Mutating a nanobody against UPF0235 protein AUJ89_03740

Target, UPF0235 protein AUJ89_03740: MKLINIKVIANAKRNEVIEEEGRLKVRCRAPAVEGKANKAVIALLAKHLDVKKSRIKIGRGEKSAEKVIEVHF

Starting nanobody, numbered sequentially along the chain: QLQLVESGGGLVQAGGSLRLSCTASGRTKSMGWFRQGPGKEREFVARITIFVGITYYADSVKGRFTISRDNAKNTLYLQMNSLKSEDTAVYYCAARPLSHDDPFDEYYSWGKGTRVTVSS

Predicted complex (target, then binder):
């Protein structure tokens, strides 16, 4: 299992994942409404990391813009 | 355009070892190796995801081949041990470029290949 720190920007103009020092910034078009942004974040991370969505869990900060993501092997 | 340059191929006796290298010209989200033997279709060998380092292997090479990457050099390696005549092939480096675009753009980029010949 690997842990990744992320910062989520909801209601963004475009979907993108930006690698930063010590974290990923995830910009998503989805609104900051419970569940919608999180679902979009998981999808964007799966594409960026080139892994199945089922390997990705939100470990901490499910309701926060700052999250800890678990990537399961 | 992402460029991939392989090296390290050659002639080796069965039971021997070789290490292949592949240098990428740009950022990738995953890299891997495919091979094409005489009269056969190209087949998957191994893949590694760049950010998290998850590895995948074809059943035929598990326990004998090890894929790894040097992130600083943007270089992919394939350590091939206990080589068999069946491993004779042209080995191709492949990568999925890192992209932020939508729609989906998961095309593999391919190297020109490096020949591995395993003699008995």
């Amino acid at each position: 299992m690997k842990l990744i720190n992320i910062k989520v920007i909801a209601n963004a103009k475009r979907n993108e994942v930006i690698e930063e020092e010590g974290r990923l910034k995830v910009r998503c078009r989805a609104p900051a409404v419970e569940g919608k942004a999180n679902k979009a974040v998981i999808a964007l991370l799966a594409k960026h990391l080139d892994v199945k969505k089922s390997r990705i869990k939100i470990g901490r900060g499910e309701k926060s813009a700052e999250k800890v993501i678990e990537v399961h092997f | 355009q992402l460029q991939l340059v392989e090296s390290g191929g050659g002639l080796v006796q069965a039971g021997g070892s070789l290490r292949l290298s592949c240098t990428a010209s740009g950022r990738t989200k995953s890299m891997g190796w495919f091979r094409q033997g005489p009269g056969k279709e190209r087949e998957f060998v191994a893949r590694i995801t760049i950010f998290v380092g998850i590895t995948y292997y074809a059943d035929s090479v598990k326990g004998r081949f090890t894929i790894s990457r040097d992130n600083a050099k943007n270089t992919l390696y394939l350590q091939m041990n206990s080589l068999k005549s069946e491993d004779t092939a042209v080995y191709y480096c492949a990568a999925r470029p890192l992209s932020h675009d939508d729609p989906f753009d998961e095309y593999y980029s391919w190297g020109k290949g490096t020949r591995v010949t395993v003699s008995s």

All structures and changes in binding described here were predicted, not measured.

The first trial, R27H, replaced the binder's Arg27, which formed a salt bridge with the target's Glu19. The variant ranked far worse than the starting design and could not be placed reliably on the target. Histidine, shorter and mostly uncharged, probably could not maintain the bridge.

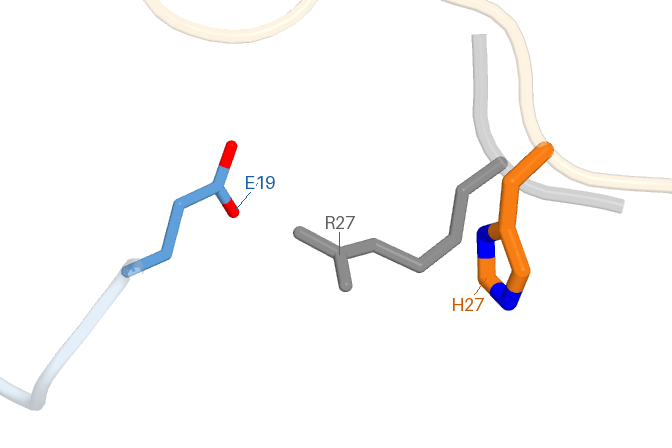
R27H beside target Glu19, with the old side chain gray, the new one orange and target residues blue. The close-ups each come from a single predicted structure, whose polar contacts are dashed; some don't hold up in repeat predictions, and the text doesn't count them.

I54T altered the binder's Ile54, which rested against the target's Phe73. The mutation was computed to be strongly unfavorable, and no dependable complex emerged. A smaller, more polar side chain may have covered the aromatic ring poorly.

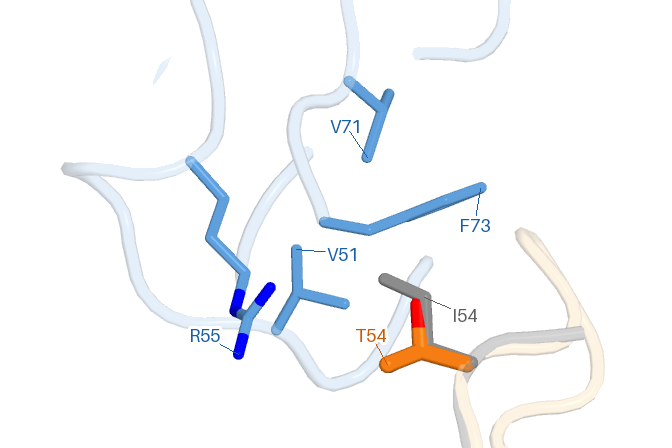
I54T, overlaid on the earlier pose, with target Val51, Arg55, Val71 and Phe73.

I54W put tryptophan at the same contact with the target's Phe73. It ranked far worse, leaving the binding mode uncertain. Hydrophobicity alone seemed insufficient, perhaps because the indole was too bulky.

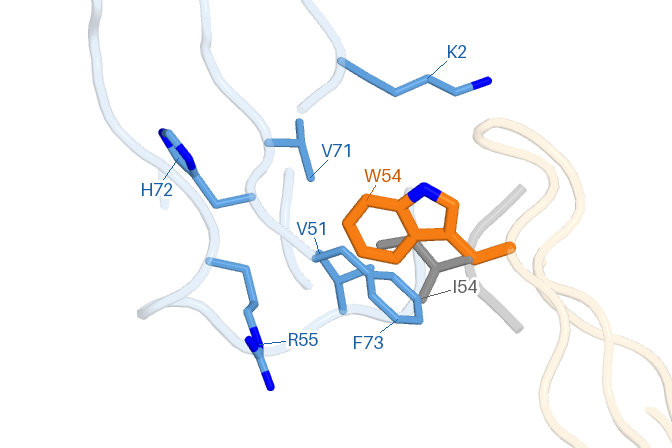
I54W among target Val51, Arg55, Val71 and Phe73.

F51P/H100P/F104I replaced the binder's Phe51, which lay against the target's Ile4, Glu19, Leu24 and Leu49 and hydrogen-bonded through its backbone to Lys2. Binder His100 had only grazed target residues 14 to 18, and Phe104 had no stable partner. The combination was expected to reduce affinity greatly. No credible pose remained; loss of the Phe51 ring was a plausible cause, though not an isolated one.

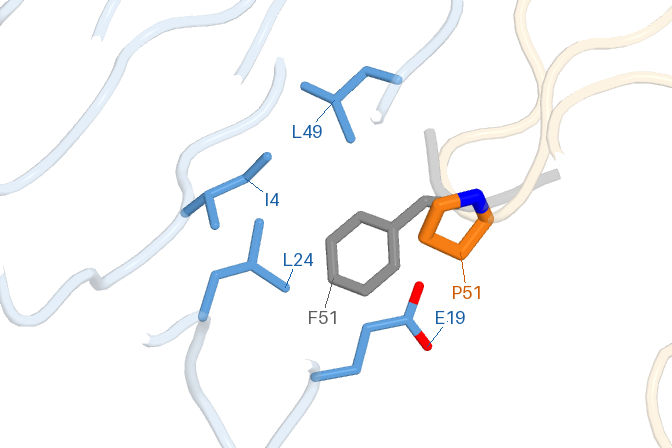
F51P, overlaid on the earlier pose, with target Ile4, Glu19, Leu24 and Leu49.

I54L exchanged the isoleucine on the target's Phe73 for its isomer. This variant ranked better and became the incumbent, the best design so far. Leu54 contacted the target's Arg55 as well as Phe73, and the binder's Val52 also reached Phe73. Moving the branch one carbon outward probably let these side chains fit more closely.

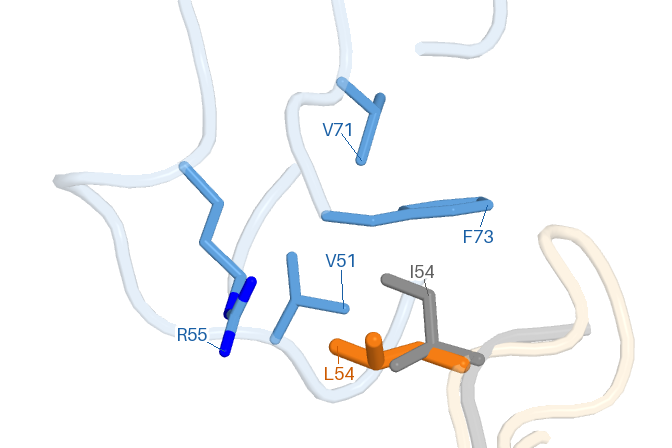
I54L with target Val51, Arg55, Val71 and Phe73.

V52K changed the binder's Val52, nestled among the target's Lys2, Leu49, Val71 and Phe73. The computed effect was highly unfavorable, with no trustworthy pose. Burying a positive charge in a largely nonpolar site, beside another lysine, was probably costly.

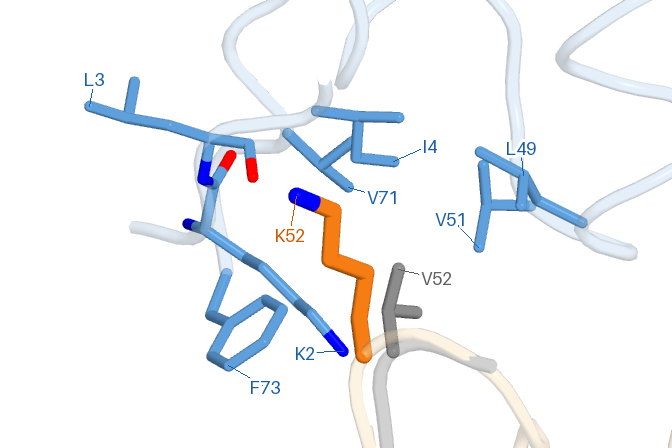
V52K, overlaid on the earlier pose, with target Lys2, Leu49, Val71 and Phe73.

T49A/D102P replaced the binder's Thr49, which pressed on the target's Asp50, and the binder's Asp102, which had no lasting contact. The pair was expected to enhance affinity and was carried forward. Ala49 only brushed target residues 49 to 51, and Pro102 the target's Lys47, so the contacts did not explain the gain. Relief of crowding or a stiffer loop might have contributed.

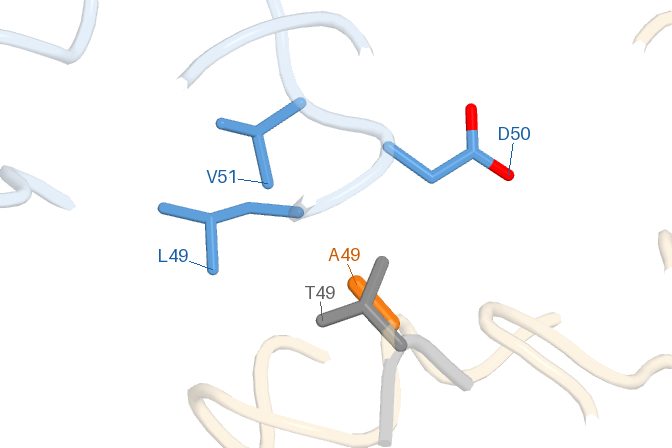
T49A beside target Leu49, Asp50 and Val51.

Next came I50V/L54I/E106V. In the binder, Ile50 had no steady partner, Leu54 lay against target Val51, Arg55 and Phe73, and Glu106 skimmed target Lys47. The variant ranked far below the incumbent and had no reliable placement. Reversing the earlier change at position 54 was a likely contributor.

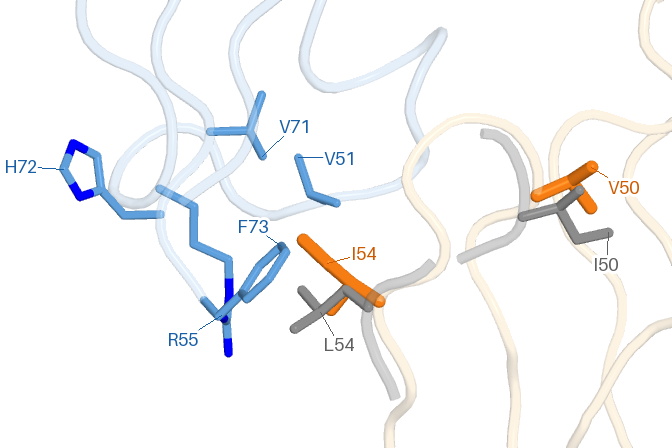
L54I and I50V with target Val51, Arg55, Val71 and Phe73.

R27G/F51L/Y56F altered the binder's bridge to target Glu19, its ring on the hydrophobic patch, and Tyr56, which lightly touched target Asp50, Val51 and Arg55. Together they were computed to be very unfavorable. Gly27 held no lasting contact, and Phe56 remained peripheral. Leu51 met the target's Glu19, His48 and Leu49 and made a backbone hydrogen bond to Lys2, but missed Ile4 and Leu24. The binder's Lys29, Val52 and Asp105 also lost contact with target Asp50, Phe73 and Lys47, respectively, suggesting a widely loosened interface.

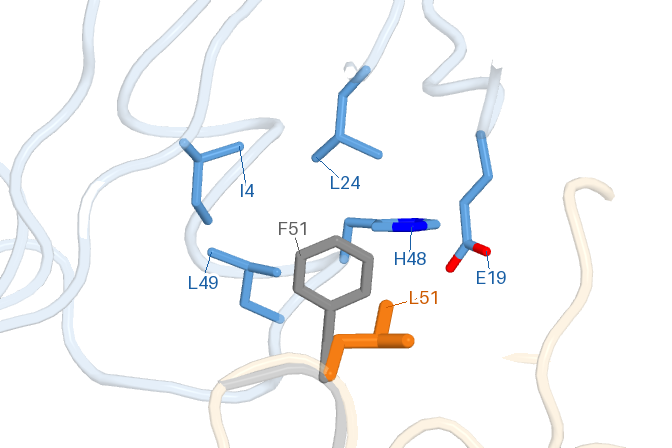
F51L with target Ile4, Glu19, Leu24, His48 and Leu49.

R27Y/Y56L/R96N changed the peripheral Tyr56 and two binder arginines, Arg27 paired with target Glu19 and Arg96 with target Asp50. A large reduction in affinity was predicted, and the complex was poorly defined. The neutral replacements presumably left both carboxylates less well complemented.

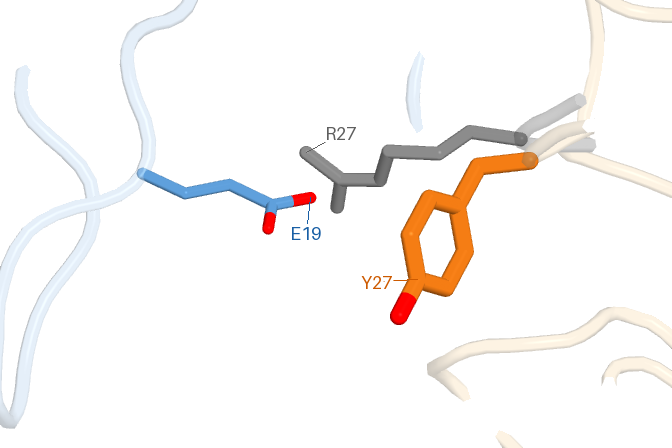
R27Y, overlaid on the earlier pose, with target Glu19.

L54I/P97A/E106V involved the binder's Leu54 on target Val51, Arg55 and Phe73, its Glu106 near target Lys47, and its Pro97, which made no consistent contact. It ranked far worse, without a convincing pose. Isoleucine at 54 was again suspect, although removing a proline could also have loosened the loop.

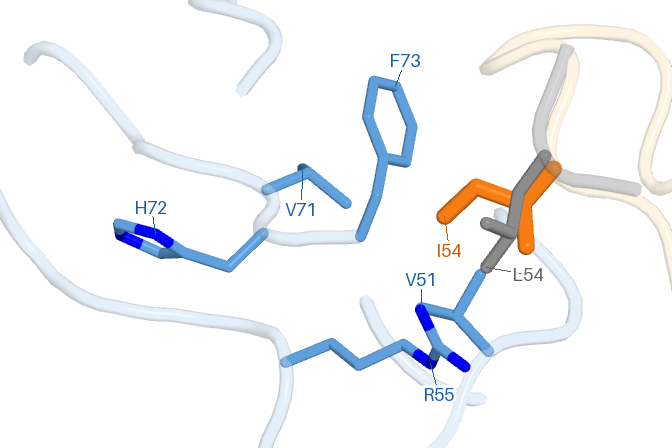
L54I with target Val51, Arg55, Val71 and Phe73.

I50V/L54I/P102E combined the same leucine replacement with mutations of the binder's noncontacting Ile50 and of Pro102, which grazed target Lys47. The set was computed to be strongly unfavorable. Val50 and Glu102 found no stable partners. Ile54 kept the target's Arg55 and Phe73 but not Val51, and binder Val52 lost Phe73, supporting the idea that leucine organized this patch.

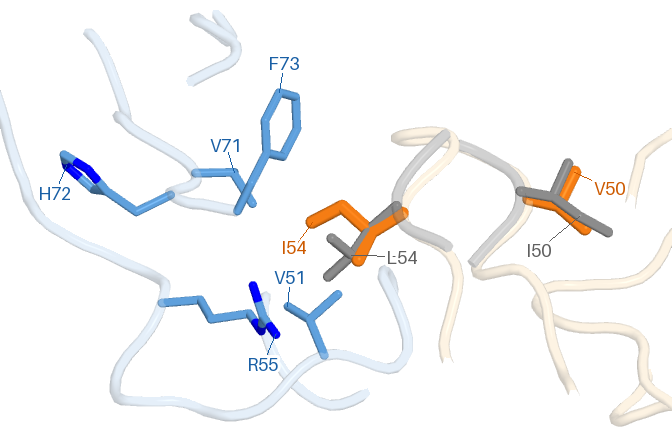
L54I and I50V near target Val51, Arg55, His72 and Phe73.

F51S/L98I/P102S changed three binder residues: Phe51 on target Ile4, Glu19, Leu24 and Leu49, Leu98 on target His48, and Pro102 at the edge of target Lys47. Affinity was expected to fall sharply. The variant could not be positioned with confidence. Serine was probably too small and polar to stand in for the ring, though the other mutations may have shared the blame.

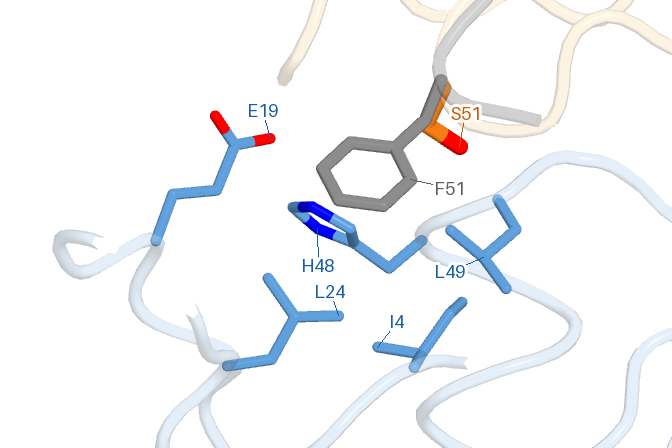
F51S, overlaid on the earlier pose, with target Ile4, Glu19, Leu24, His48 and Leu49.

H100N/P103D/E106P fell within the binder's CDR3 loop, where His100 just reached target Val17, Pro103 had no steady contact, and Glu106 brushed target Lys47. The variant ranked better and became the incumbent. Asn100 made a backbone-to-backbone hydrogen bond with Val17. Asp103 hydrogen-bonded to target Asn15 and formed a salt bridge with Lys47, while binder Asp105 lost its own bridge to that lysine. Pro106 had no regular partner, but binder Pro102 now rested on the target's Asn15, Glu16 and Leu44. The loop seemed to have settled closer, though no single mutation could be credited.

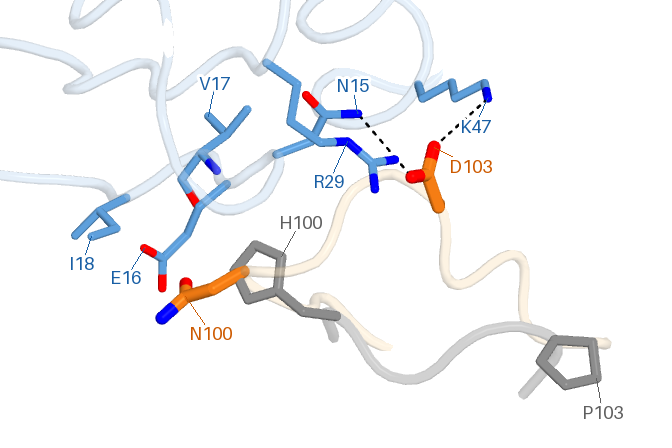
H100N and P103D, with the earlier binder overlaid on the new pose, beside target Asn15, Glu16, Val17 and Lys47.

N100P replaced the binder's Asn100, whose backbone was hydrogen-bonded to that of target Val17. The change was computed to be about neutral, and the incumbent kept its asparagine. Pro100 made the same bond. Since proline has no backbone NH, the bond presumably used the binder's carbonyl oxygen and did not require the asparagine side chain.

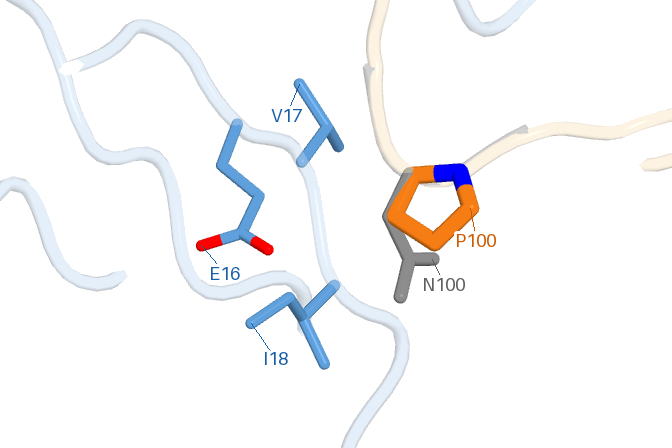
N100P with target Glu16, Val17 and Ile18.

K29H/F51I altered the binder's Lys29, which hydrogen-bonded to the backbone of target Lys47 and leaned on Asp50, together with Phe51 on target Ile4, Glu19, Leu24 and Leu49. The pair ranked far worse, and its binding mode was unresolved. Histidine may have lacked the reach of lysine, and isoleucine the breadth of the ring; the two effects could not be separated.

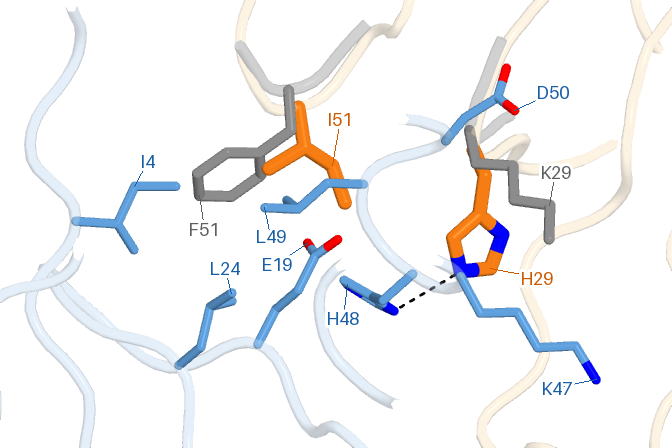
F51I and K29H with target Ile4, Glu19, Leu24, Lys47, Leu49 and Asp50.

K29A/V52W/D101Y changed the same binder lysine, along with Val52, which sat among target Lys2, Leu49, Val71 and Phe73, and Asp101, which skimmed target Asn15. The combination was expected to reduce affinity substantially and gave no dependable complex. Tryptophan may have overfilled the valine's site, and alanine had no side-chain donor to offer the Lys47 backbone.

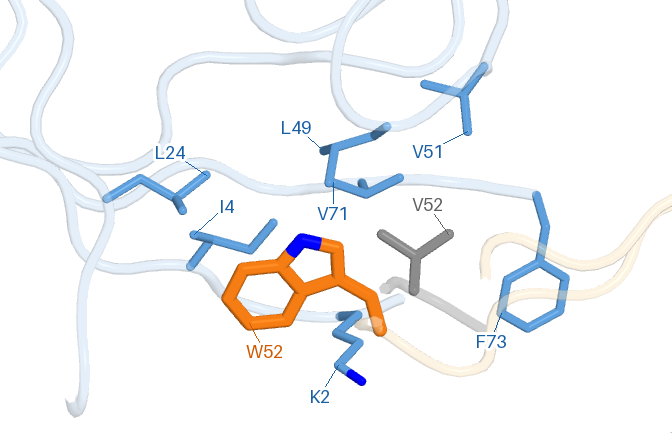
V52W among target Lys2, Leu49, Val51, Val71 and Phe73.

L54Q put glutamine in place of the binder's Leu54, which lay against target Arg55 and Phe73. It was computed to be highly unfavorable. Gln54 kept only Phe73, and binder Arg96 no longer nestled against target Asp50. As with threonine earlier, a polar group seemed poorly suited to this site.

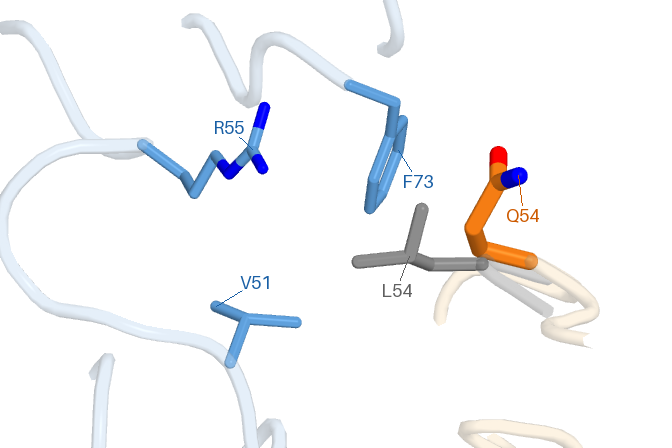
L54Q with target Val51, Arg55 and Phe73.

The best design overall carried T49A/I54L/H100N/D102P/P103D/E106P. It ranked far better than the starting nanobody, and its interface was predicted with confidence.

Final nanobody: QLQLVESGGGLVQAGGSLRLSCTASGRTKSMGWFRQGPGKEREFVARIAIFVGLTYYADSVKGRFTISRDNAKNTLYLQMNSLKSEDTAVYYCAARPLSNDPDFDPYYSWGKGTRVTVSS

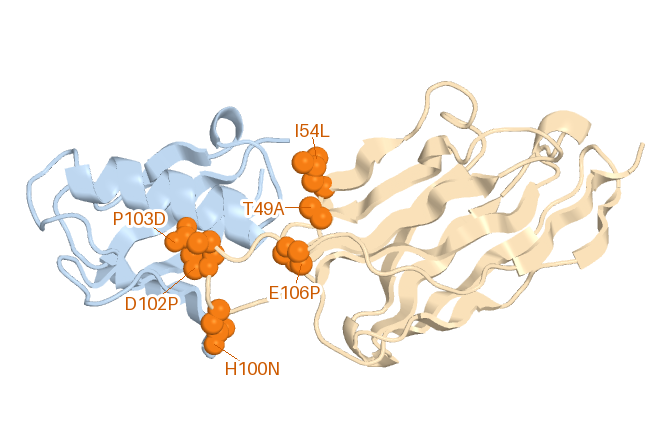
The final complex, with the target pale blue, the binder pale orange and the side chains that differ from the start as orange spheres.

The predictions favored a binder with three closely fitted hydrophobic residues: aromatic Phe51 over target Ile4, Leu24 and Leu49, small Val52 among target Leu49, Val71 and Phe73, and Leu54 against target Arg55 and Phe73. The evidence was clearest at position 54, where leucine outranked isoleucine, threonine, tryptophan and glutamine. Every replacement of Phe51 ranked far worse, although each came with other mutations.

Around this core, the favored design matched the target's charges. Binder Arg27 paired with target Glu19, binder Lys29, Ser30, Arg47 and Arg96 surrounded target Asp50, and binder Asp103 met target Lys47. The binder's CDR3 loop also laid Leu98 on target His48, Pro102 on target residues 15 to 17 and Leu44, and the backbone of residue 100, whether asparagine or proline, against target Val17. The predictions argued against polar or bulky side chains at 52 and 54, against histidine at 27 and, less directly, against giving up the ring at 51 or the basic residues at 29 and 96.